Student: How does a nanobody grip a largely helical site where leucine, tryptophan and isoleucine lie among charged side chains? It has to cover greasy surface while leaving polar groups with partners. The target is a mobile element protein from Hyphomicrobiales, possibly one domain of it.

Target: MPNEPDSDLGGAAQDETAYLESLIREDFERCHPGETLEDLKRRASFSREDRGLLRDWMAIAVSRAAAERAKRSDFNSAA

Starting nanobody: EVQLVESGGGLVQPGGSLRLSCAASGFTIRSYMMSWVRQAPGKGLEWIGRIYFSGYTNYNPSLQSLVTISRDNSKNTLYLQMNSLRAEDTATYYCAREGDFNLELGYWGQGTTVTVSS

Predicted starting complex, target first:
């Protein structure tokens, strides 16, 4: 009997968001001294410009996460 | 090939204004983080400001009231507007395409020299 699919389908949204934020937090704080990513997230709910900035940073995070997943997939496939 | 060519520098009187241009080729400026940096004679590099993919800008706090960064994506050109210029603003001004938010890993132009003098 084939096993069921990997049980990690769709993990918690907060877990994925925390992971993505961890990939860019240090760089954000370096580029925006004295400000946290949480400060930006708050402003993004009130500011179209800050929402754009948050989107730019999260796009970087997603790209970094995708690169990490591709490395793991390539490694497994090569085996 | 990636190239950045700054222009618009020259001699300007104290209190004057100047707009520098940075013509980019070999890449699309909208797709990268772009910065302006300057170096006064005998001094280190001083970061002026950055423009993000979305057009969001942030600036060195000490220069924020004097400078504005903009771009024209149809001309693939970055701009630096400088106002109320003083002698201490005399420097070579560079545009840079940032590499992963690290200017050391980015591409730089040859610079354009601004001299503020009576």
């Amino acid at each position: 009997m084939p096993n069921e699919p990997d049980s990690d389908l769709g993990g918690a949204a907060q877990d994925e968001t925390a992971y993505l934020e961890s990939l860019i937090r240090e760089d954000f704080e370096r580029c925006h001294p004295g400000e946290t990513l949480e400060d930006l997230k708050r402003r993004a709910s009130f500011s179209r410009e800050d929402r754009g900035l948050l989107r730019d940073w999260m796009a970087i995070a997603v790209s970094r996460a995708a690169a990490e997943r591709a490395k793991r997939s390539d490694f497994n496939s090569a085996a | 090939e990636v190239q950045l060519v700054e222009s618009g520098g020259g001699l300007v009187q104290p209190g004057g204004s100047l707009r520098l241009s940075c013509a980019a080729s070999g890449f699309t400026i909208r797709s990268y983080m772009m910065s302006w940096v300057r170096q006064a004679p005998g001094k280190g590099l001083e970061w002026i400001g950055r423009i993000y993919f979305s057009g969001y800008t942030n600036y060195n706090p000490s220069l924020q009231s004097l400078v504005t960064i903009s771009r024209d994506n149809s001309k693939n050109t970055l701009y630096l507007q400088m106002n109320s210029l003083r002698a201490e603003d005399t420097a070579t001004y560079y545009c840079a395409r940032e590499g992963d938010f690290n200017l050391e890993l980015g591409y730089w132009g040859q610079g354009t020299t601004v001299t503020v003098s009576s």

Tutor: The structures and binding effects here, however plausible, are predicted rather than measured. Numbering is sequential along each chain, with no antibody scheme. The binder's CDR2 lies against target C31, H32 and a stretch from E49 to I60, while CDR3 meets target W57, I60 and R64.

Student: Imagine changing only F101S, in CDR3. How does affinity compare with the start, our baseline?

Tutor: Predicted affinity is lower. Binder F101 rests against target W57 and I60, and serine is probably too small and polar to cover them. The candidate has no reliable pose, so its new contacts are unknown.

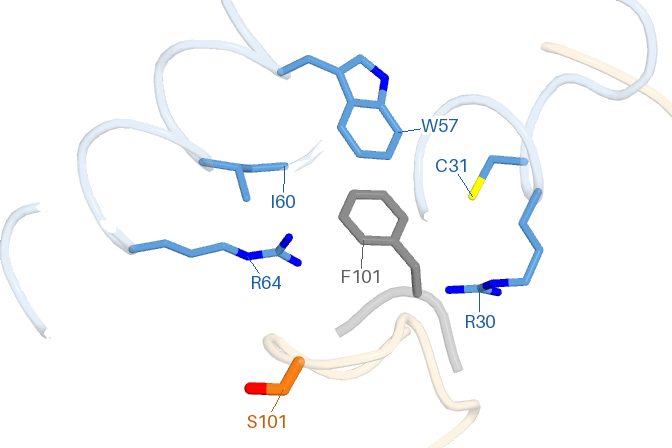
F101S on the earlier pose near target W57 and I60, with the old side chain gray, the new one orange and target residues blue. Each close-up shows one of several predicted models, with close polar atoms joined by dashes; the text counts only contacts that most of the models share.

Student: What does Y52R/N58Q/F101G do to binding?

Tutor: Decline, predicted to be large. Binder Y52 hydrogen-bonds to target H32 and touches L53 and W57, while binder N58 bonds to the target's C31 backbone. Disturbing both and removing the F101 ring leaves no dependable pose, though the blame cannot be apportioned.

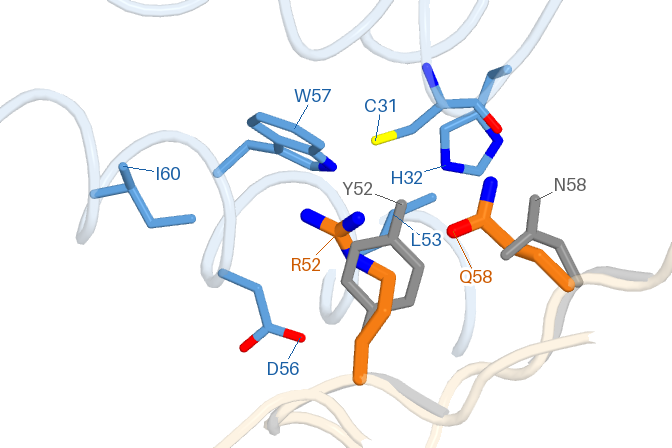
Y52R and N58Q on the earlier pose, near target C31, H32, L53 and W57.

Student: Does D100Q bind more tightly or more loosely?

Tutor: More loosely, by prediction. Binder D100 forms a salt bridge with target R64. Glutamine stays polar but gives up the charge, a likely cause, although its placement is uncertain.

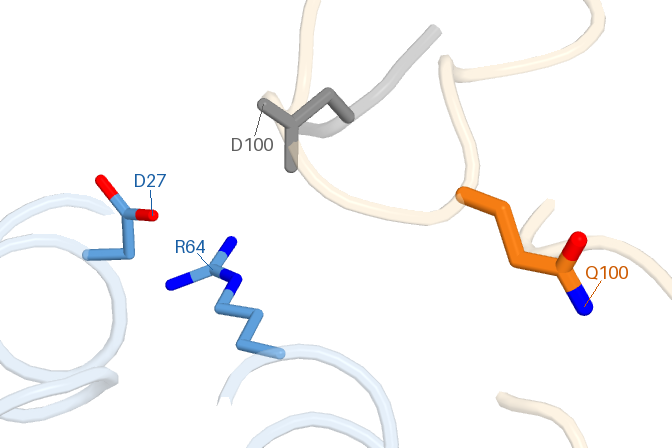
D100Q on the earlier pose, with target D27 and R64.

Student: Does Y52R/Y56F/F101M bind more tightly than the baseline?

Tutor: No, far less tightly in the prediction, with no settled pose. The binder loses its rings at 52 and 101, plus the hydroxyl of Y56, which lies against target E49 and L53. Arginine may suit the partly nonpolar surroundings of 52 poorly, but that change is not isolated.

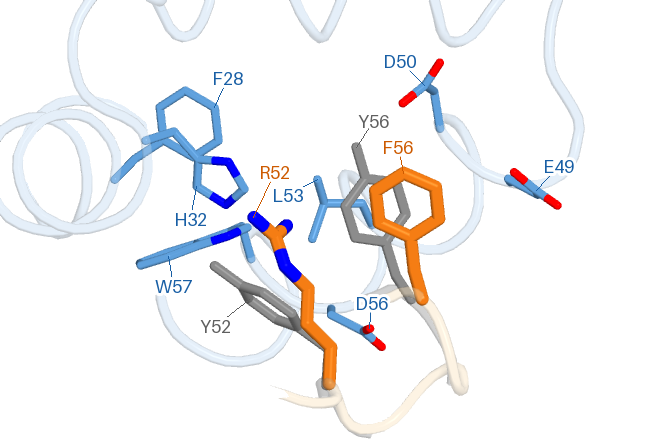
Y52R and Y56F on the earlier pose, near target H32, E49, L53 and W57.

Student: Suppose the only change is F101Y. How does affinity compare?

Tutor: It is predicted to be comparable, so the baseline stays. The ring leaves target W57 and I60 for R64 and A67 and hydrogen-bonds to E68, while binder L103 gains contact with target D27. The gains may simply offset the losses.

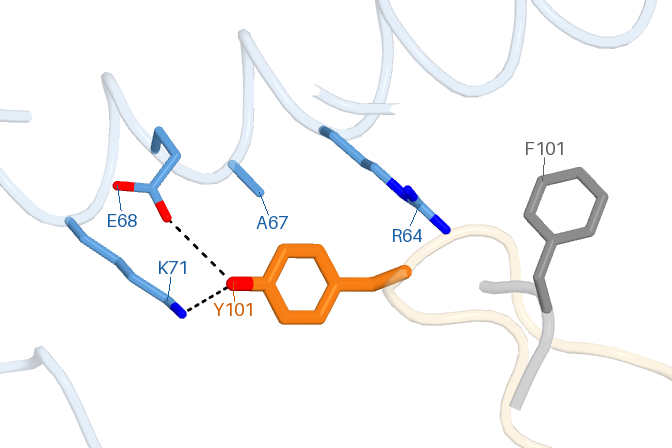
F101Y with the old binder laid onto the new pose, near target R64, A67 and E68.

Student: Briefly, what follows from F53L, in CDR2?

Tutor: A large predicted decline. Binder F53 lies against target D56 and I60, and the leucine candidate cannot be placed reliably. Leucine is hydrophobic too, so its branched shape may be the difficulty.

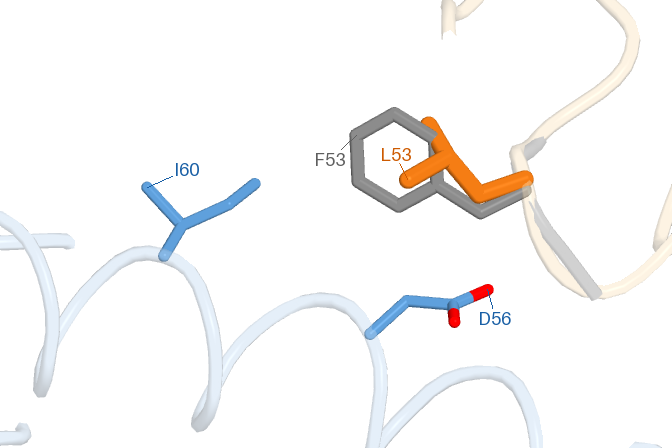
F53L on the earlier pose, beside target D56 and I60.

Student: Is binding tighter or looser with F53M?

Tutor: Tighter, by prediction, and this becomes the baseline. Binder M53 keeps the contact with target D56 but loses the steady one with I60, so contacts alone do not explain the gain. Perhaps a flexible, unbranched chain fits more easily than leucine or a ring.

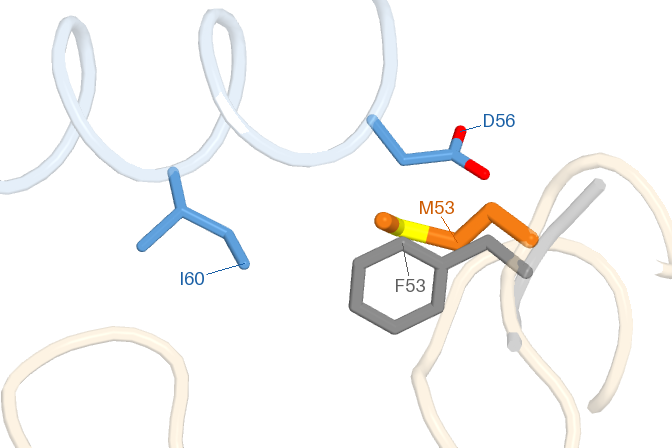
F53M beside target D56 and I60.

Student: With M53 in place, does M33Y/Y56S/F101E bind more tightly?

Tutor: No, it is expected to bind far less tightly. In this baseline, binder M33 in CDR1 touches target I60, binder Y56 covers target E49 and L53, and binder F101 leans on target R64. Glutamate could in principle pair with that arginine, but no trustworthy pose supports it. Crowding at 33 or lost coverage at 56 may contribute.

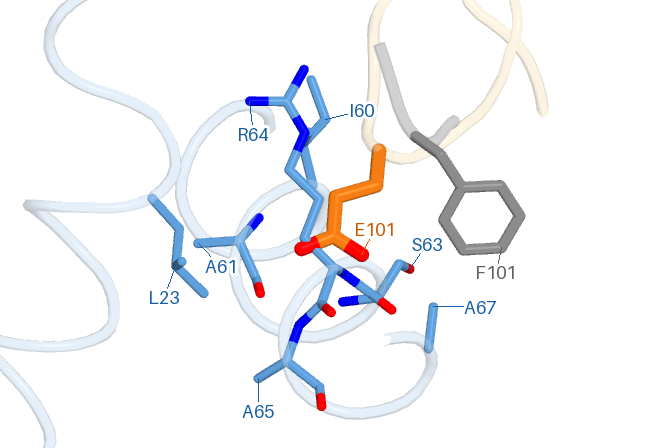
F101E on the earlier pose, near target I60, R64 and A67.

Student: Picture L105P alone. Where does affinity go?

Tutor: Far lower, as computed, and the pose is unresolved. Binder L105 has no steady target contact, so the effect is presumably indirect. Proline restricts the backbone and removes an amide hydrogen, which could distort CDR3.

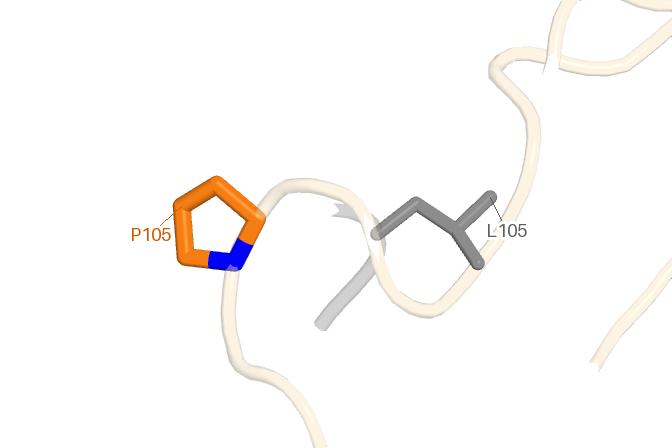
L105P, with no target residue close enough to draw.

Student: Sum up the effect of Y56D/N58S/F101I.

Tutor: A steep predicted decline, without a clear pose. Aspartate replaces the binder ring beside target E49 and L53, possibly repelling that glutamate. Serine may fall short of the target's C31 backbone, and isoleucine replaces the ring against target R64. Any of these could matter.

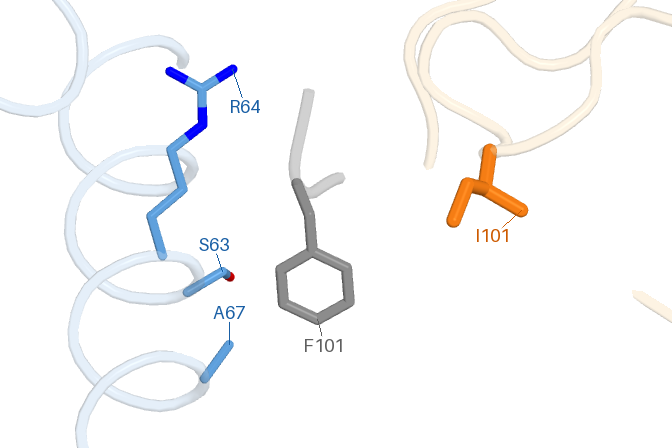
F101I on the earlier pose, near target S63, R64 and A67.

Student: Does R50I/Y52M/L103K hold on more tightly or more loosely?

Tutor: Far more loosely, the prediction says, and its placement is uncertain. Binder R50 only grazes target C31, but Y52 now hydrogen-bonds to target H32 and W57, which methionine is unlikely to reproduce. Lysine also puts a charge where binder L103 meets target C31.

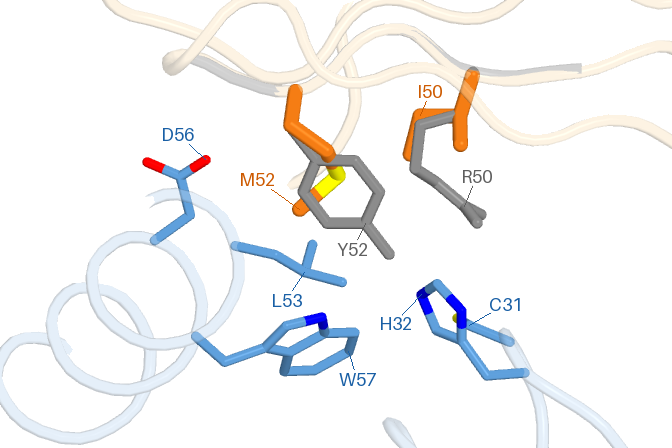
Y52M and R50I on the earlier pose, near target C31, H32 and W57.

Student: Does F101Y tighten binding on the M53 baseline?

Tutor: No, predicted binding is about as tight, so F101 stays. Tyrosine keeps the contact with target R64 and adds one with D27, but its hydroxyl again seems to bring no net benefit.

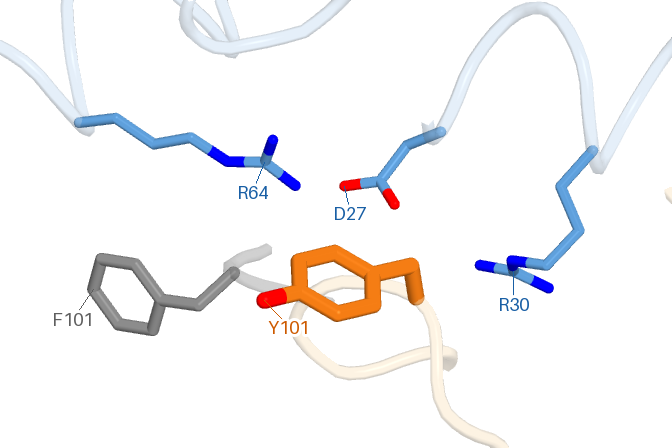
F101Y with the old binder laid onto the new pose, near target D27, R30 and R64.

Student: Imagine S54H/N58R/L103K. How does its affinity compare?

Tutor: Predicted affinity is far lower, with no credible pose. Binder S54 sits against target G52 and bonds to D56 through both backbone and side chain, a snug arrangement that histidine may crowd. The other changes put long, positive chains where binder N58 and L103 meet target C31, so the cause is not isolated.

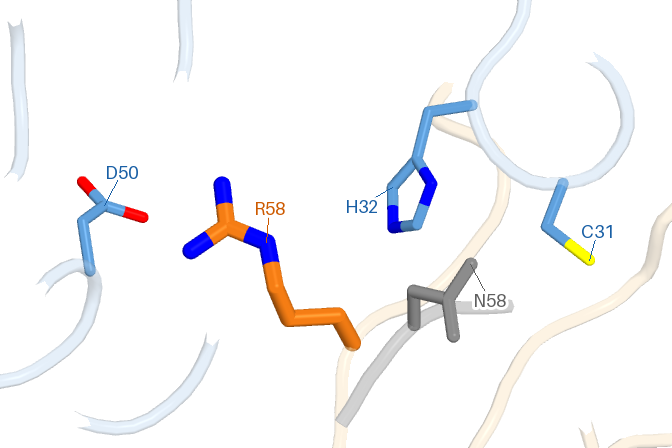
N58R near target C31, H32 and D50.

Student: What does D100F/F101L/L103M do?

Tutor: Improvement, predicted to be large, and all three changes join the baseline. Binder D100 only brushes target I60 and R64 in the M53 design, whereas F100 lies against I60 and S63. Both F100 and L101 make backbone hydrogen bonds with target R64, and L101 still rests against it. Binder M103 trades target C31 for D27 and W57.

Better nonpolar coverage is a plausible reason, though no single change earns the credit. Glutamine at 100 may have cost a salt bridge without supplying such coverage.

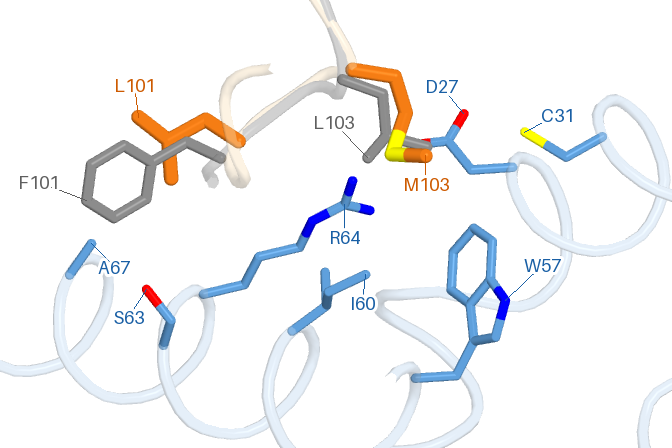
L103M and F101L near target D27, W57, I60 and R64.

Student: Is G99S tighter or looser than that baseline?

Tutor: Neither; modelled binding is about the same, and the change is not kept. Neither glycine nor serine at this CDR3 position contacts the target steadily.

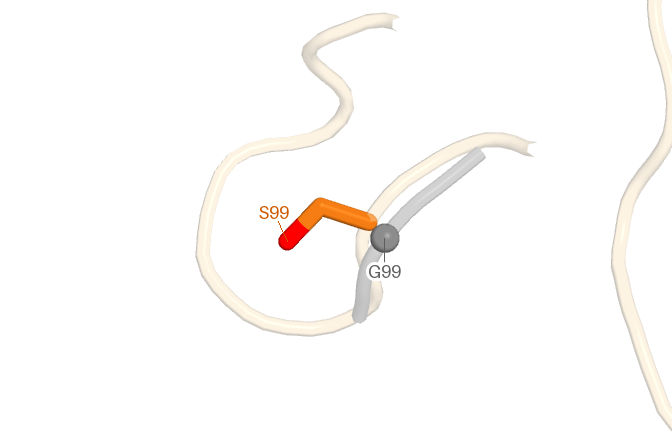
G99S, with no target residue close enough to draw.

Student: Does S54Y/Y56V/L101W bind more tightly?

Tutor: No, far less tightly by prediction, and no firm pose emerges. Bulky rings replace binder S54, by target G52 and D56, and binder L101, by target R64. Valine offers less reach toward target E49 and L53. Crowding and lost coverage are both possible.

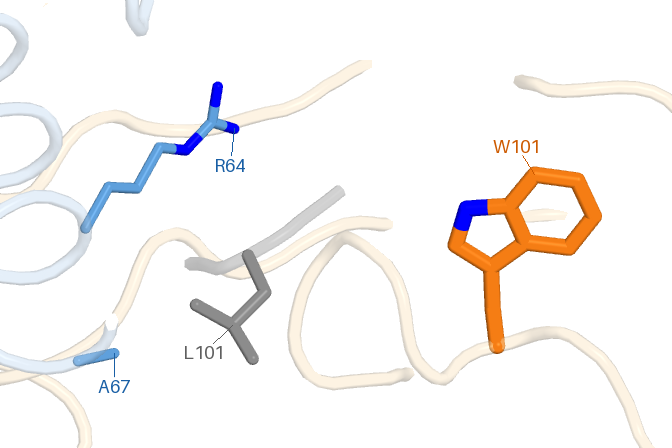
L101W on the earlier pose, near target R64 and A67.

Student: Suppose the candidate carries M33V/G99S/G106D. How does affinity compare?

Tutor: Predicted affinity is higher, making this the baseline. Binder V33 only skims target I60, where methionine rests against it, and positions 99 and 106 have no steady target contact before or after.

Elsewhere, binder R50 gains a hydrogen bond to the target's C31 backbone, N102 gains a backbone hydrogen bond with target R30, and M103 reaches target C31, while L101 loses its packing against target R64. The loops may be settling differently. G99S alone makes little difference, but the separate roles within this combination are unknown.

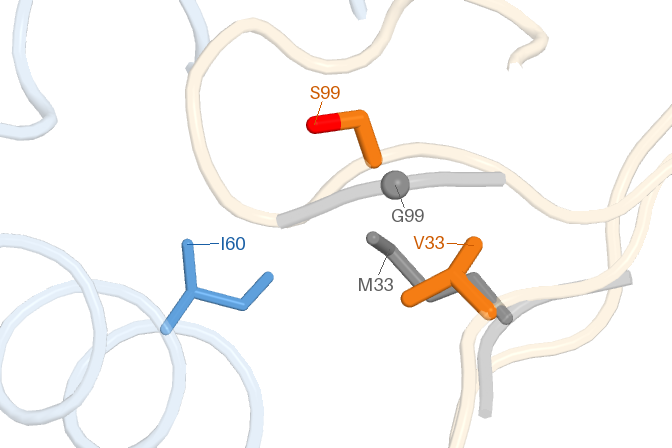
M33V and G99S, with target I60.

Student: Briefly, what is the effect of N102D?

Tutor: Essentially none is predicted, so N102 stays. This binder position keeps its backbone hydrogen bond with target R30, which probably depends little on whether the side chain is an amide or an acid.

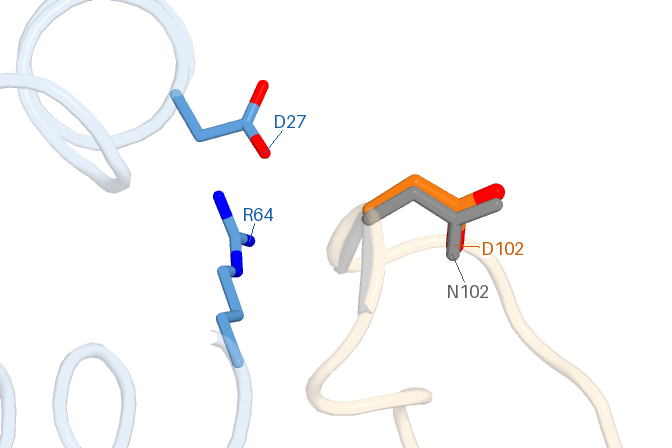
N102D, with target D27 and R64.

Student: Which design is best overall?

Tutor: The one carrying M33V/F53M/G99S/D100F/F101L/L103M/G106D. It is predicted to bind far better than the start, with a confidently modelled interface.

Final nanobody: EVQLVESGGGLVQPGGSLRLSCAASGFTIRSYVMSWVRQAPGKGLEWIGRIYMSGYTNYNPSLQSLVTISRDNSKNTLYLQMNSLRAEDTATYYCARESFLNMELDYWGQGTTVTVSS

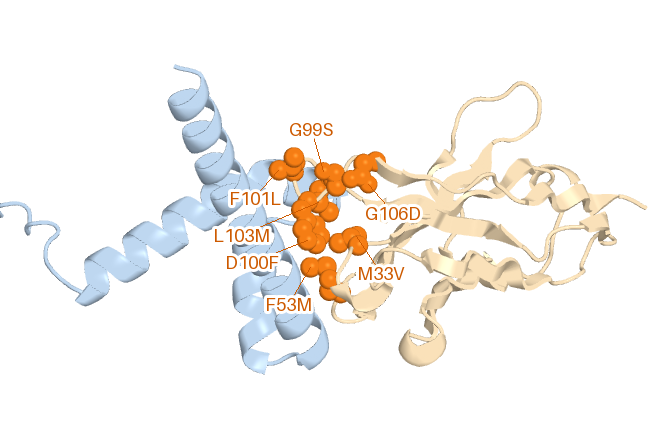
The whole final complex, with the target pale blue, the binder pale orange and side chains that differ from the start as orange spheres.

Student: So what does this target want from a binder?

Tutor: In CDR2, the predictions favor Y52 bonding to target H32 and W57, flexible M53 against target D56 and I60, small S54 bonding to target D56, and aromatic Y56 over target E49 and L53. Binder R50 and N58 supply hydrogen bonds to the target's C31 backbone. Of these positions, only 53 is changed on its own, so the other preferences are less certain.

In CDR3, they favor hydrophobic F100, L101 and M103 as a group, covering target W57 and I60 and their neighbors, with backbone hydrogen bonds linking binder 100 and 101 to target R64, and 102 to target R30. The V33/S99/D106 combination seems to help indirectly.

They disfavor leucine at 53, proline at 105 and, in the starting design, glutamine at 100 or serine at 101. Combinations that remove the rings at 52 or 56, or enlarge 54, are also predicted to bind far less well.